Editing an antibody Fv against a Methylophilus lysozyme inhibitor domain

An aspartate in a helical stretch of the target marks this binding site, and histidine, arginine, phenylalanine and threonine side chains from the starting antibody gather around it. The target is the C-type lysozyme inhibitor domain-containing protein of Methylophilus sp. TWE2. Every structure and outcome described here is a model prediction, and none comes from experiment.

Target sequence: MKSVTYLGTFAATFLILCTGCSHKIEETYESISNPKLKLEINNKEATISSDSGSIKYEVAASGSNGFRLKRPGSSYELGFDRQGNTWVCDQCVQPEHTLPTTWEKK

Starting Fv: VH: EVQLVQSGAEVKKPGASVKVSCKASGYTFTEFFYHWVRQAPGQGLEWMGRIVALIGNTNYAQKFQGRVTMTRDTSISTAYMELSRLRSDDTAVYYCARTGRYYWGQGTLVTVSS VL: QSVLTQPPSVSEAPRQRVTISCSGSSSIIEDYAVHWYQQLPGKAPKLLIYYYDKRLAGVSDRFSGSKSGTSASLAISGLQSEDEADYYCAATGFSSSGTVFGGGTKLTVL

Predicted starting complex, target first:
């Protein structure tokens, strides 16, 4: 008797948890040199995505003049510095991988 | 094939200005920043500033504010650094470096002597 | 005075190990990425280690970097005479604050 009620409650809890988790995007940026590259920030999480996949970052710091992105488990950080309507990222170019250095907010 | 080629050595008098060029090849110039670093004889490396090639915005080390001007000409893939009101302690090798600082120019010796 | 402090010189015998320290304020070490450069006489600086401990492709595995507390370190094992050079740490910020170099360390192989 209680197991059937528990399963119903558990299923309803599942549906509620799924409806709010992944569709709120607070800020969106695009690479100026490659507009197919997008950076989306939601709360403390950021995703850089392209046609071929995506990489998730933690927002390590943010403010009116820019933000920092960090990969979990890494000392690697990307700094996005605001220059008018352009966000510039000196650390986006690294020997092992390259991201565009100039971004605009959408 | 990525290259940064700087202009040749210069000899200047105190009070003059010098403009050093850094020509890029092998890639799209406007996708990167260009940093300028100098080194006086027998001394360490000193960051002077950088320019964002796409938009022309600059950030200068406080020591050089008011004396340094960084510019670029995107049509010829060239970054420039100009230092004014030269004095003898500005004698140094001046380097340009691309974003990531893996690629450096060969350096430009600027000698300031009376 | 440099914001990043390195010993002015270090020396050690061939085939031994040496460590070069790079110390800064906690905000510099915590908020910046630290890199290591080798400079041979008359040459432009050469990047060895980026982001504290990532070795550039083509750099010998005798070179390693680390971070501990408010310090970063470059270690060179199996010392060879061609390792004699000046070594610089550098901190790069994620904002418009730019780059800071340490004062440099001259390595002598005895």
């Amino acid at each position: 008797m209680k197991s059937v009620t528990y399963l119903g409650t558990f299923a309803a809890t599942f549906l509620i948890l799924c409806t709010g988790c992944s569709h709120k995007i607070e800020e969106t940026y695009e690479s100026i040199s490659n507009p197919k590259l997008k950076l989306e920030i939601n709360n403390k999480e950021a995703t850089i995505s392209s046609d071929s996949g995506s990489i998730k970052y933690e927002v390590a710091a943010s403010g009116s003049n820019g933000f920092r992105l960090k990969r979990p488990g890494s000392s690697y950080e990307l700094g996005f510095d605001r220059q008018g309507n352009t966000w510039v990222c000196d650390q986006c170019v690294q020997p092992e991988h390259t991201l565009p250095t100039t971004w605009e907010k959408k | 094939e990525v290259q940064l080629v700087q202009s040749g050595a210069e000899v200047k008098k105190p009070g003059a200005s010098v403009k050093v060029s850094c020509k890029a090849s092998g890639y799209t110039f406007t996708e990167f920043f260009y940093h300028w670093v100098r080194q006086a004889p027998g001394q360490g490396l000193e960051w002077m500033g950088r320019i964002v090639a796409l938009i022309g915005n600059t950030n200068y080390a406080q020591k050089f504010q008011g004396r340094v001007t960084m510019t670029r000409d995107t049509s010829i893939s060239t970054a420039y650094m100009e230092l004014s009101r030269l004095r003898s302690d500005d004698t140094a090798v001046y380097y340009c470096a691309r974003t990531g600082r893996y690629y450096w120019g060969q350096g430009t010796l600027v000698t300031v002597s009376s | 005075q440099s914001v990043l402090t390195q010993p002015p010189s270090v020396s050690e015998a061939p085939r031994q190990r040496v460590t070069i320290s790079c110390s800064g304020s906690s905000s510099i070490i915590e908020d910046y990425a630290v890199h290591w450069y080798q400079q041979l006489p008359g040459k432009a600086p050469k990047l060895l280690i980026y982001y504290y401990d990532k070795r550039l492709a083509g750099v010998s595995d005798r070179f390693s970097g680390s971070k501990s507390g408010t310090s970063a370190s470059l270690a060179i094992s199996g010392l060879q005479s061609e390792d004699e050079a000046d070594y610089y740490c550098a901190a790069t910020g994620f904002s418009s604050s730019g780059t800071v170099f340490g004062g440099g360390t001259k390595l002598t192989v005895l």

The aspartate is target D90. Binder residues carry the prefix VH or VL, and residues without a prefix belong to the target. Numbering runs sequentially along each chain and follows no antibody scheme. Each mutant is built on the current lead, the best design so far, which at first is the starting Fv.

1. VH R50D reverses the charge of a CDR-H2 arginine that grazes target Q83 and V88. Predicted affinity after this edit is greatly reduced. The model cannot place the mutant reliably, so there are no new contacts to read. One possible cause is repulsion between the added carboxylate and the acidic D81 and D90.

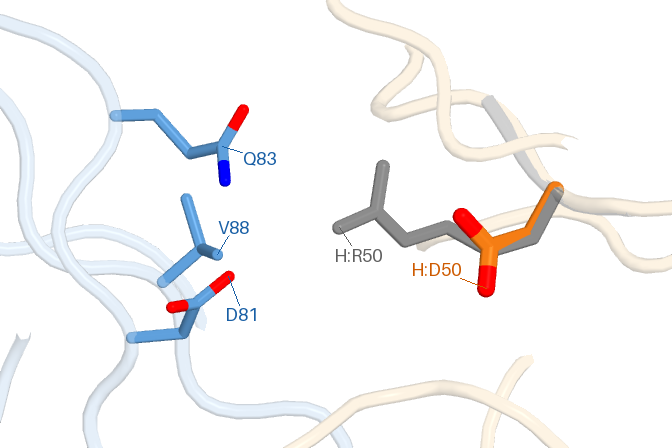
VH R50D overlaid on the earlier pose, with the old side chain gray, the new one orange, and target D81, Q83 and V88 blue. Throughout, dashed lines are the polar contacts of just the one model drawn; the text follows the consensus of the predictions, so the two can differ.

2. VH F32M replaces a ring resting on V93, and VH R50P removes the arginine beside Q83 and V88. The mutant is predicted to bind about as tightly as the current lead and is not kept. Methionine still meets V93, while proline makes no lasting contact. The arginine thus appears dispensable, which suggests that the aspartate itself is the problem in mutant 1.

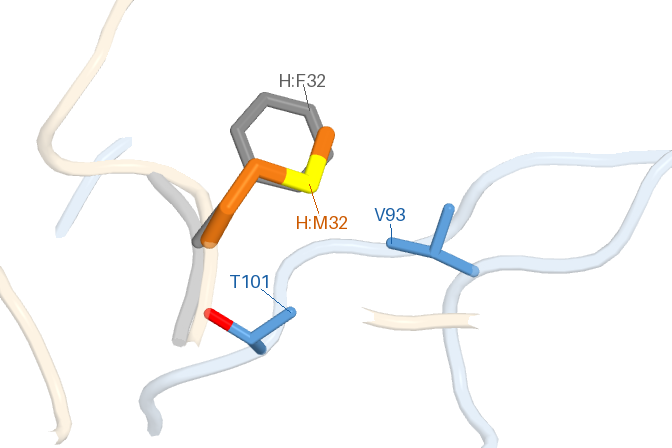
VH F32M beside target V93 and T101.

3. VH E31D shortens a CDR-H1 residue whose backbone hydrogen-bonds to T101, and VL S95I enlarges a CDR-L3 serine that brushes D81. The modelled complex binds far less tightly than the current lead. No dependable pose emerges, so contacts cannot explain the loss or assign it to either edit.

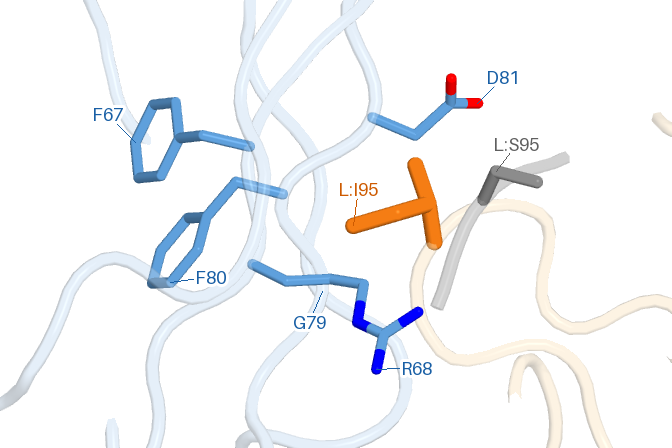
VL S95I overlaid on the earlier pose, near target F67, R68 and D81.

4. VL F94K replaces a ring lying against R68, and VL S95I again replaces the serine near D81. The pair boosts predicted affinity and gives a new lead. Lysine lies against R68 despite their like charges, isoleucine covers G66, F67, R68 and D81, and VL K54 gains contact with Y76. The broader packing plausibly outweighs the repulsion, although neither edit is tested alone. Isoleucine is tolerated here, which casts suspicion on VH E31D in mutant 3.

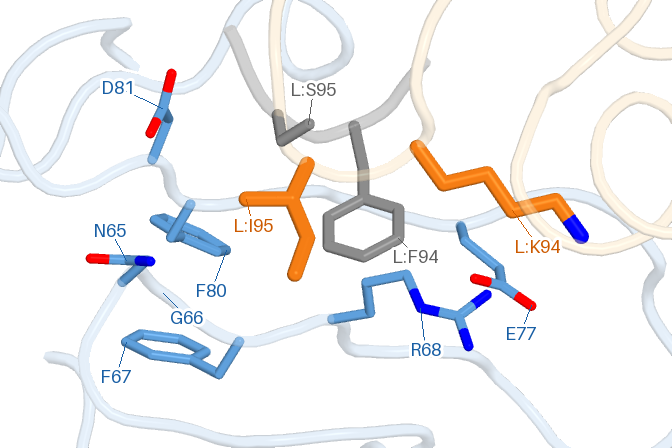
VL F94K and VL S95I with target G66, F67, R68 and D81.

5. VH L54N puts an amide in place of a CDR-H2 leucine that touches I32 and T102. Computed affinity improves, and the edit is carried forward. Asparagine gives up that packing and forms a hydrogen bond to T102. This strand threonine, with its hydroxyl group, seems better served by a polar neighbor than by a hydrocarbon.

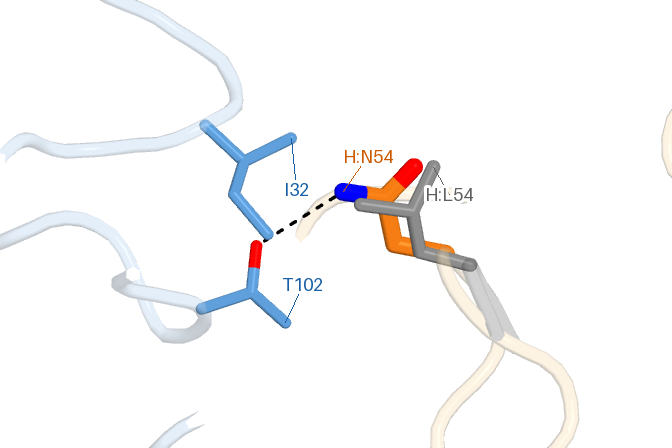
VH L54N with target I32 and T102.

6. VH Y102S removes a CDR-H3 ring that sits on P95, and VL K94S shortens the lysine beside R68. This mutant is expected to bind much less tightly than the current lead. VL S94 hydrogen-bonds to R68 and pairs its backbone with that of G79, but VH S102 no longer reaches P95, and VL S97 loses its hydrogen bond to D90. The new bonds apparently fail to repay those losses.

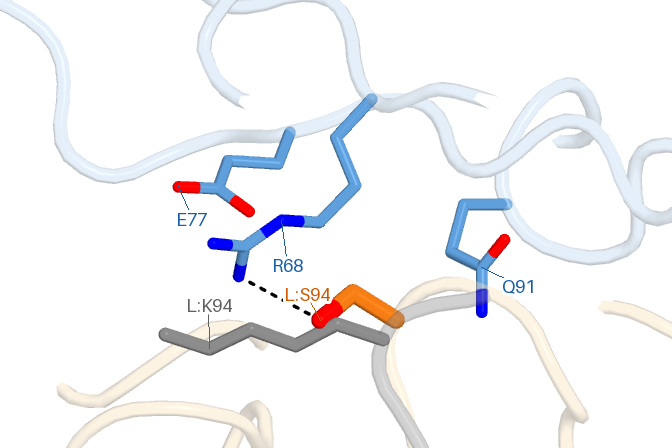
VL K94S among target R68, E77 and Q91.

7. VH F32Y adds a hydroxyl to the ring on V93, and VH F33I replaces a ring spanning V88, C89, D90 and T101. The computed complex binds about as tightly as the current lead, which stays in place. Tyrosine keeps V93, isoleucine keeps only V88 and D90, and the bond from VL S97 to D90 disappears. Either these losses cost little or the tyrosine offsets them.

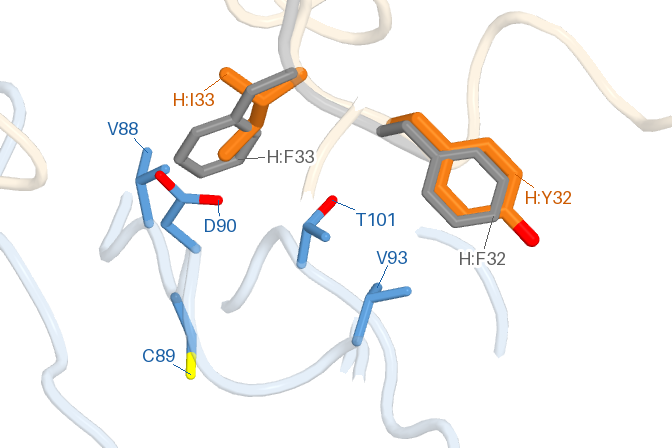
VH F33I and VH F32Y with target V88, C89, D90, V93 and T101.

8. VH N54V replaces the amide bonded to T102, and VH I55L reshapes the side chain against T86. These edits compromise predicted affinity and are dropped. Leucine still contacts T86, and valine touches T102 without the hydrogen bond. Loss of that bond is the likely cost, in agreement with mutant 5.

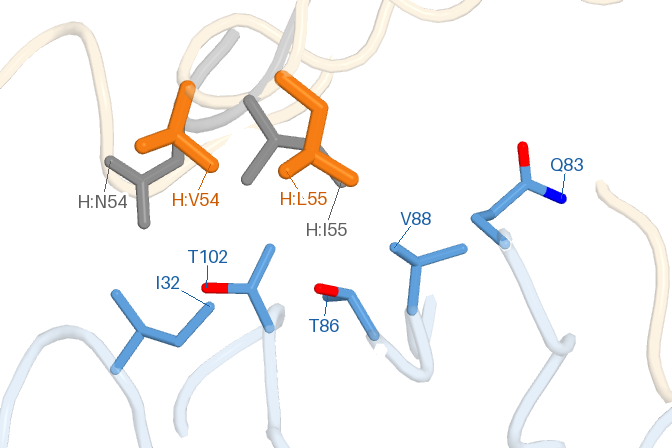
VH I55L and VH N54V near target T86, V88 and T102.

9. VL Y50L changes a framework tyrosine that lies on Q94 and P95 and hydrogen-bonds to E96, while VL S96R changes a serine at the fringe of D81 and Q91. Modelled affinity is reduced. Leucine only skims Q94 and P95, and arginine only skims N65 and D81. The tyrosine probably suits this loop because it offers both a flat face for proline and a hydroxyl for polar partners.

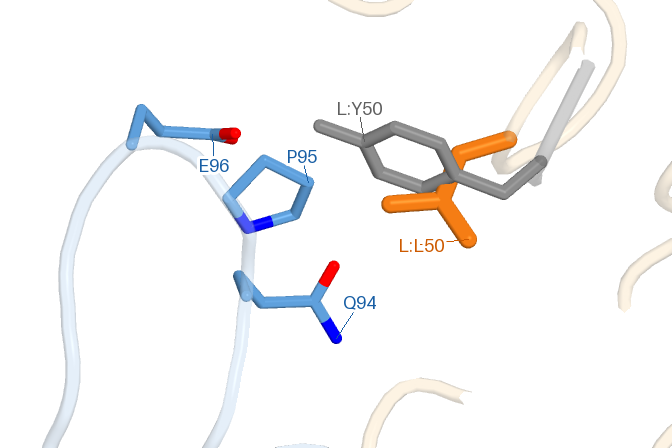
VL Y50L with target Q94, P95 and E96.

10. VL K94G removes the side chain against R68, and VL I95K puts a charge where isoleucine covers G66, F67, R68 and D81. The mutant is predicted to bind far less tightly than the current lead. Both new residues make only glancing contact. VL Y51 gains Q94, but VH Y102 leaves P95, and the hydrogen bonds from VL G93 to Q91 and VL S97 to D90 vanish. Lost packing and the flexibility of glycine may together unsettle CDR-L3.

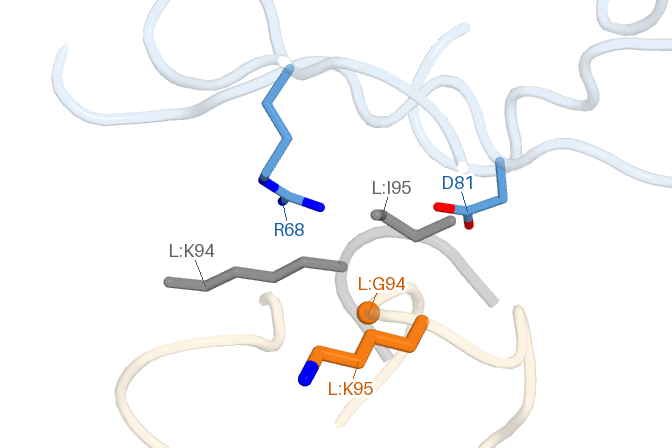
VL I95K and VL K94G near target R68 and D81, with the old binder overlaid on the new pose.

11. VH F32Y again alters the ring on V93, now together with VH Y102V, which replaces the ring on P95. The modelled complex binds more tightly than the current lead, and both edits are kept. VH Y32 stays on V93, while VH V102 scarcely reaches P95. These contacts do not explain the gain, but they suggest that VH position 102 does not require a ring.

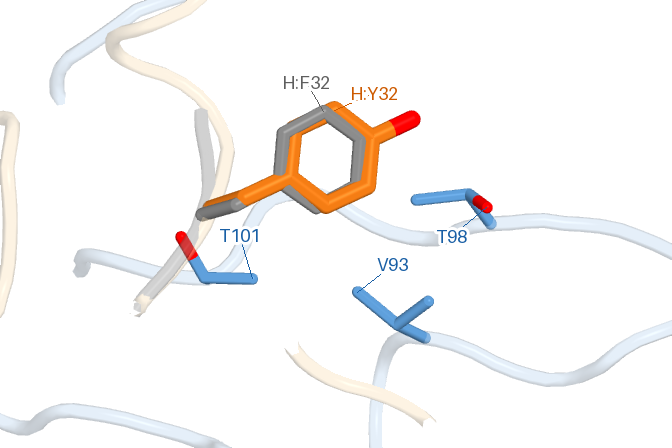
VH F32Y with target V93, T98 and T101.

12. VL I95Y puts an aromatic ring in place of the isoleucine now touching F67, R68 and D81. The edit lowers predicted affinity and is set aside. Tyrosine meets G66, F67 and R68 but misses D81. Elsewhere, VL Y51 gains Q94, and the charge of VL K94 is no longer close to R68. Since these apparent benefits do not rescue the mutant, the compact, branched isoleucine probably fits this surface better.

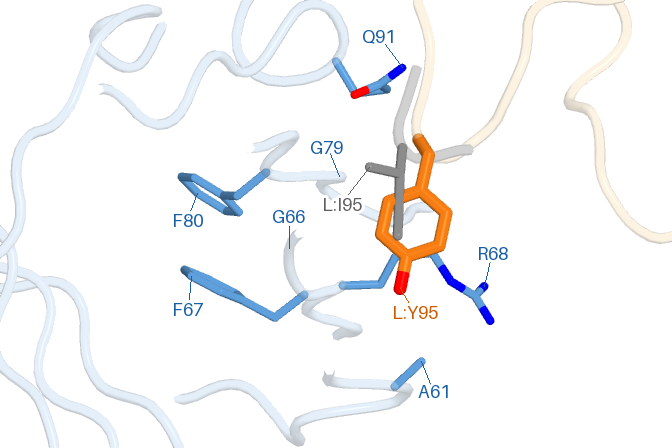
VL I95Y against target G66, F67 and R68.

13. VH T30L changes a residue with no persistent target contact, and VH T99S removes a methyl group from the CDR-H3 threonine against D90 and V93. Predicted affinity improves, and this mutant becomes the current lead. Serine keeps V93 and hydrogen-bonds to D90, and the backbone of VL K94 gains a bond to Q91. Leucine stays clear of the target, so serine is the likelier contributor, although the pair does not isolate it.

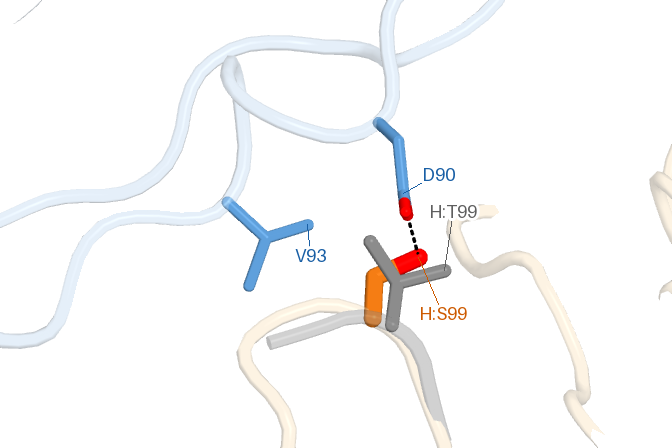
VH T99S with target D90 and V93.

14. VH L30A trims that noncontacting leucine, and VL K94W replaces the lysine that lies along R68 and bonds through its backbone to Q91. The mutant is expected to bind much more weakly than the current lead. Its placement on the target is uncertain, so contacts offer no explanation. Crowding by the large indole is one possibility.

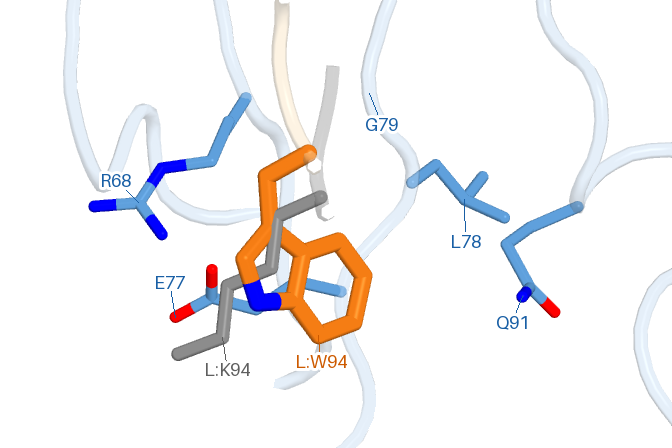
VL K94W near target R68, E77, G79 and Q91.

15. VH S99M lengthens the residue that bonds to D90 and touches V93. The computed complex binds far less tightly than the current lead. Methionine holds no stable contact with the target. It lacks a hydroxyl for the aspartate and is probably too long for a space that accepts serine or threonine.

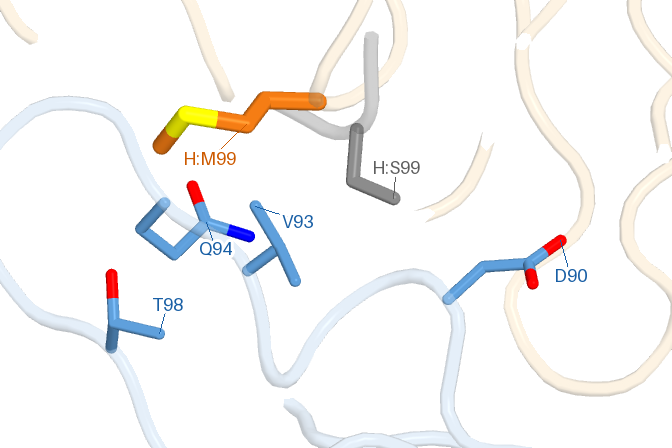
VH S99M with target D90, V93, Q94 and T98.

16. VH R50N replaces the arginine lightly touching D81, Q83 and V88, and VH R101E reverses a charge that forms a salt bridge with D90 in the starting Fv but now only grazes it. The pair severely compromises predicted affinity. Neither new residue engages the target, and the pose shifts. VH F33 leaves V88 and C89, and VH H35 loses its bond to D90, although VL Y51 and VL T92 gain bonds to Q91. Repulsion between the glutamate and D90 is a reasonable inference.

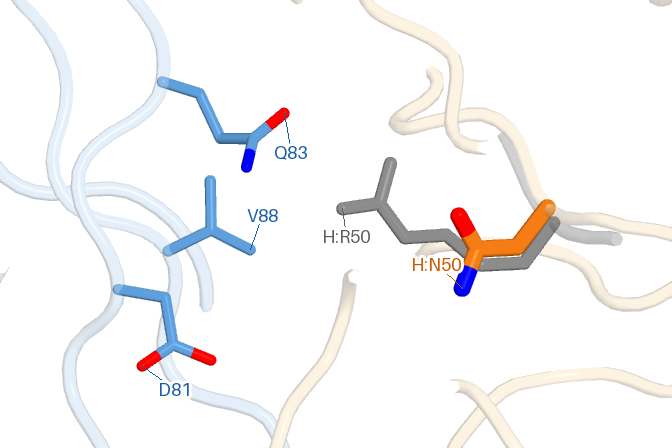
VH R50N near target D81, Q83 and V88.

17. VH L30F enlarges the leucine that stands clear of the target, and VH V52P replaces a CDR-H2 valine resting on V88. Computed affinity falls. Phenylalanine brushes S33, and proline keeps V88. VH I55 and VH N57 gain packing around Q83, while VL Y50, VL Y51 and VL K54 lose contacts along S75 to E77. Proline may reshape its loop in a way that favors the VH side at the expense of VL.

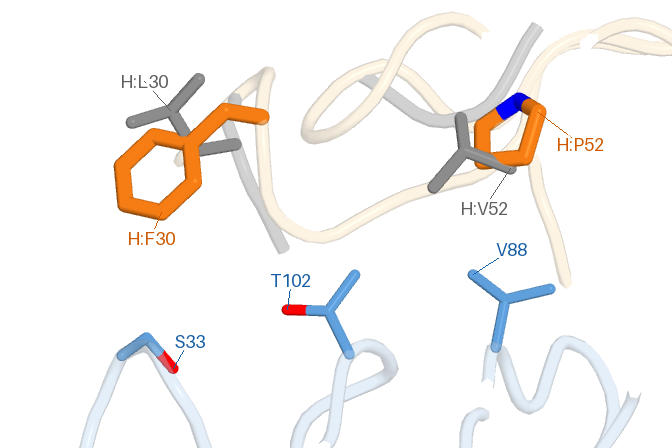
VH V52P and VH L30F with target S33, V88 and T102.

18. VH S99R puts a positive charge in place of the serine that contacts D90 and V93. The mutant is predicted to bind far less tightly than the current lead. The new arginine touches V93, but it is VH R50 that forms a salt bridge with D90. The hydrogen bonds from VH H35 to D90 and VH E31 to T101 are lost, as is the contact of VL Y50 with Y76. As with methionine, excess size is the likely fault, even with a complementary charge.

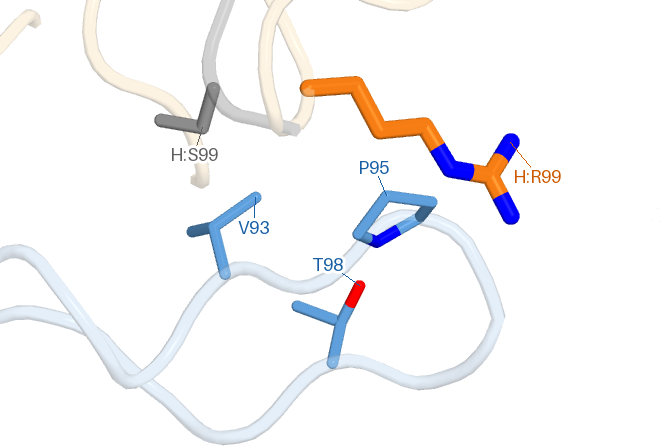
VH S99R near target V93, P95 and T98, with the old binder overlaid on the new pose.

The best design overall is mutant 13, which has a confidently modelled interface and is predicted to bind far better than the starting Fv. It carries VH T30L, F32Y, L54N, T99S and Y102V, together with VL F94K and S95I.

Final Fv: VH: EVQLVQSGAEVKKPGASVKVSCKASGYTFLEYFYHWVRQAPGQGLEWMGRIVANIGNTNYAQKFQGRVTMTRDTSISTAYMELSRLRSDDTAVYYCARSGRVYWGQGTLVTVSS VL: QSVLTQPPSVSEAPRQRVTISCSGSSSIIEDYAVHWYQQLPGKAPKLLIYYYDKRLAGVSDRFSGSKSGTSASLAISGLQSEDEADYYCAATGKISSGTVFGGGTKLTVL

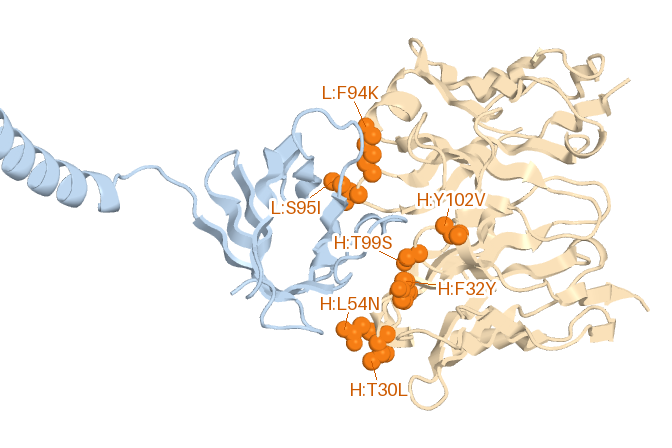
The final complex, with the target pale blue, the binder pale orange and the side chains that differ from the start as orange spheres.

The predictions favor a binder that surrounds target D90 with compact hydrogen-bonding partners, namely histidine at VH 35 and serine at VH 99. Beside them, VH F33 and VH V52 cover V88, VH I55 meets T86, and VH Y32 rests on V93, with some latitude at VH 32 and 33. Target T101 and T102 are met by hydrogen bonds from VH E31 and VH N54, and the amide at VH 54 fares better than the hydrocarbons tried there.

On the VL side, the predictions favor a branched hydrophobic residue at position 95 for the surface formed by G66, F67, R68 and D81. Lysine is accepted at VL 94 despite the nearby R68, and every mutant that replaces it fares far worse, though always with a second edit present. Tyrosines at VL 50 and 51, supported by VL K54 and VL L56, hold P95 and the loop from S75 to E77.

The changes to avoid, on these predictions, are long side chains at VH 99, acidic residues at VH 50 and probably VH 101, and tyrosine at VL 95. Paired edits also argue against lysine at VL 95, proline at VH 52, aspartate at VH 31 and removal of the ring at VL 50.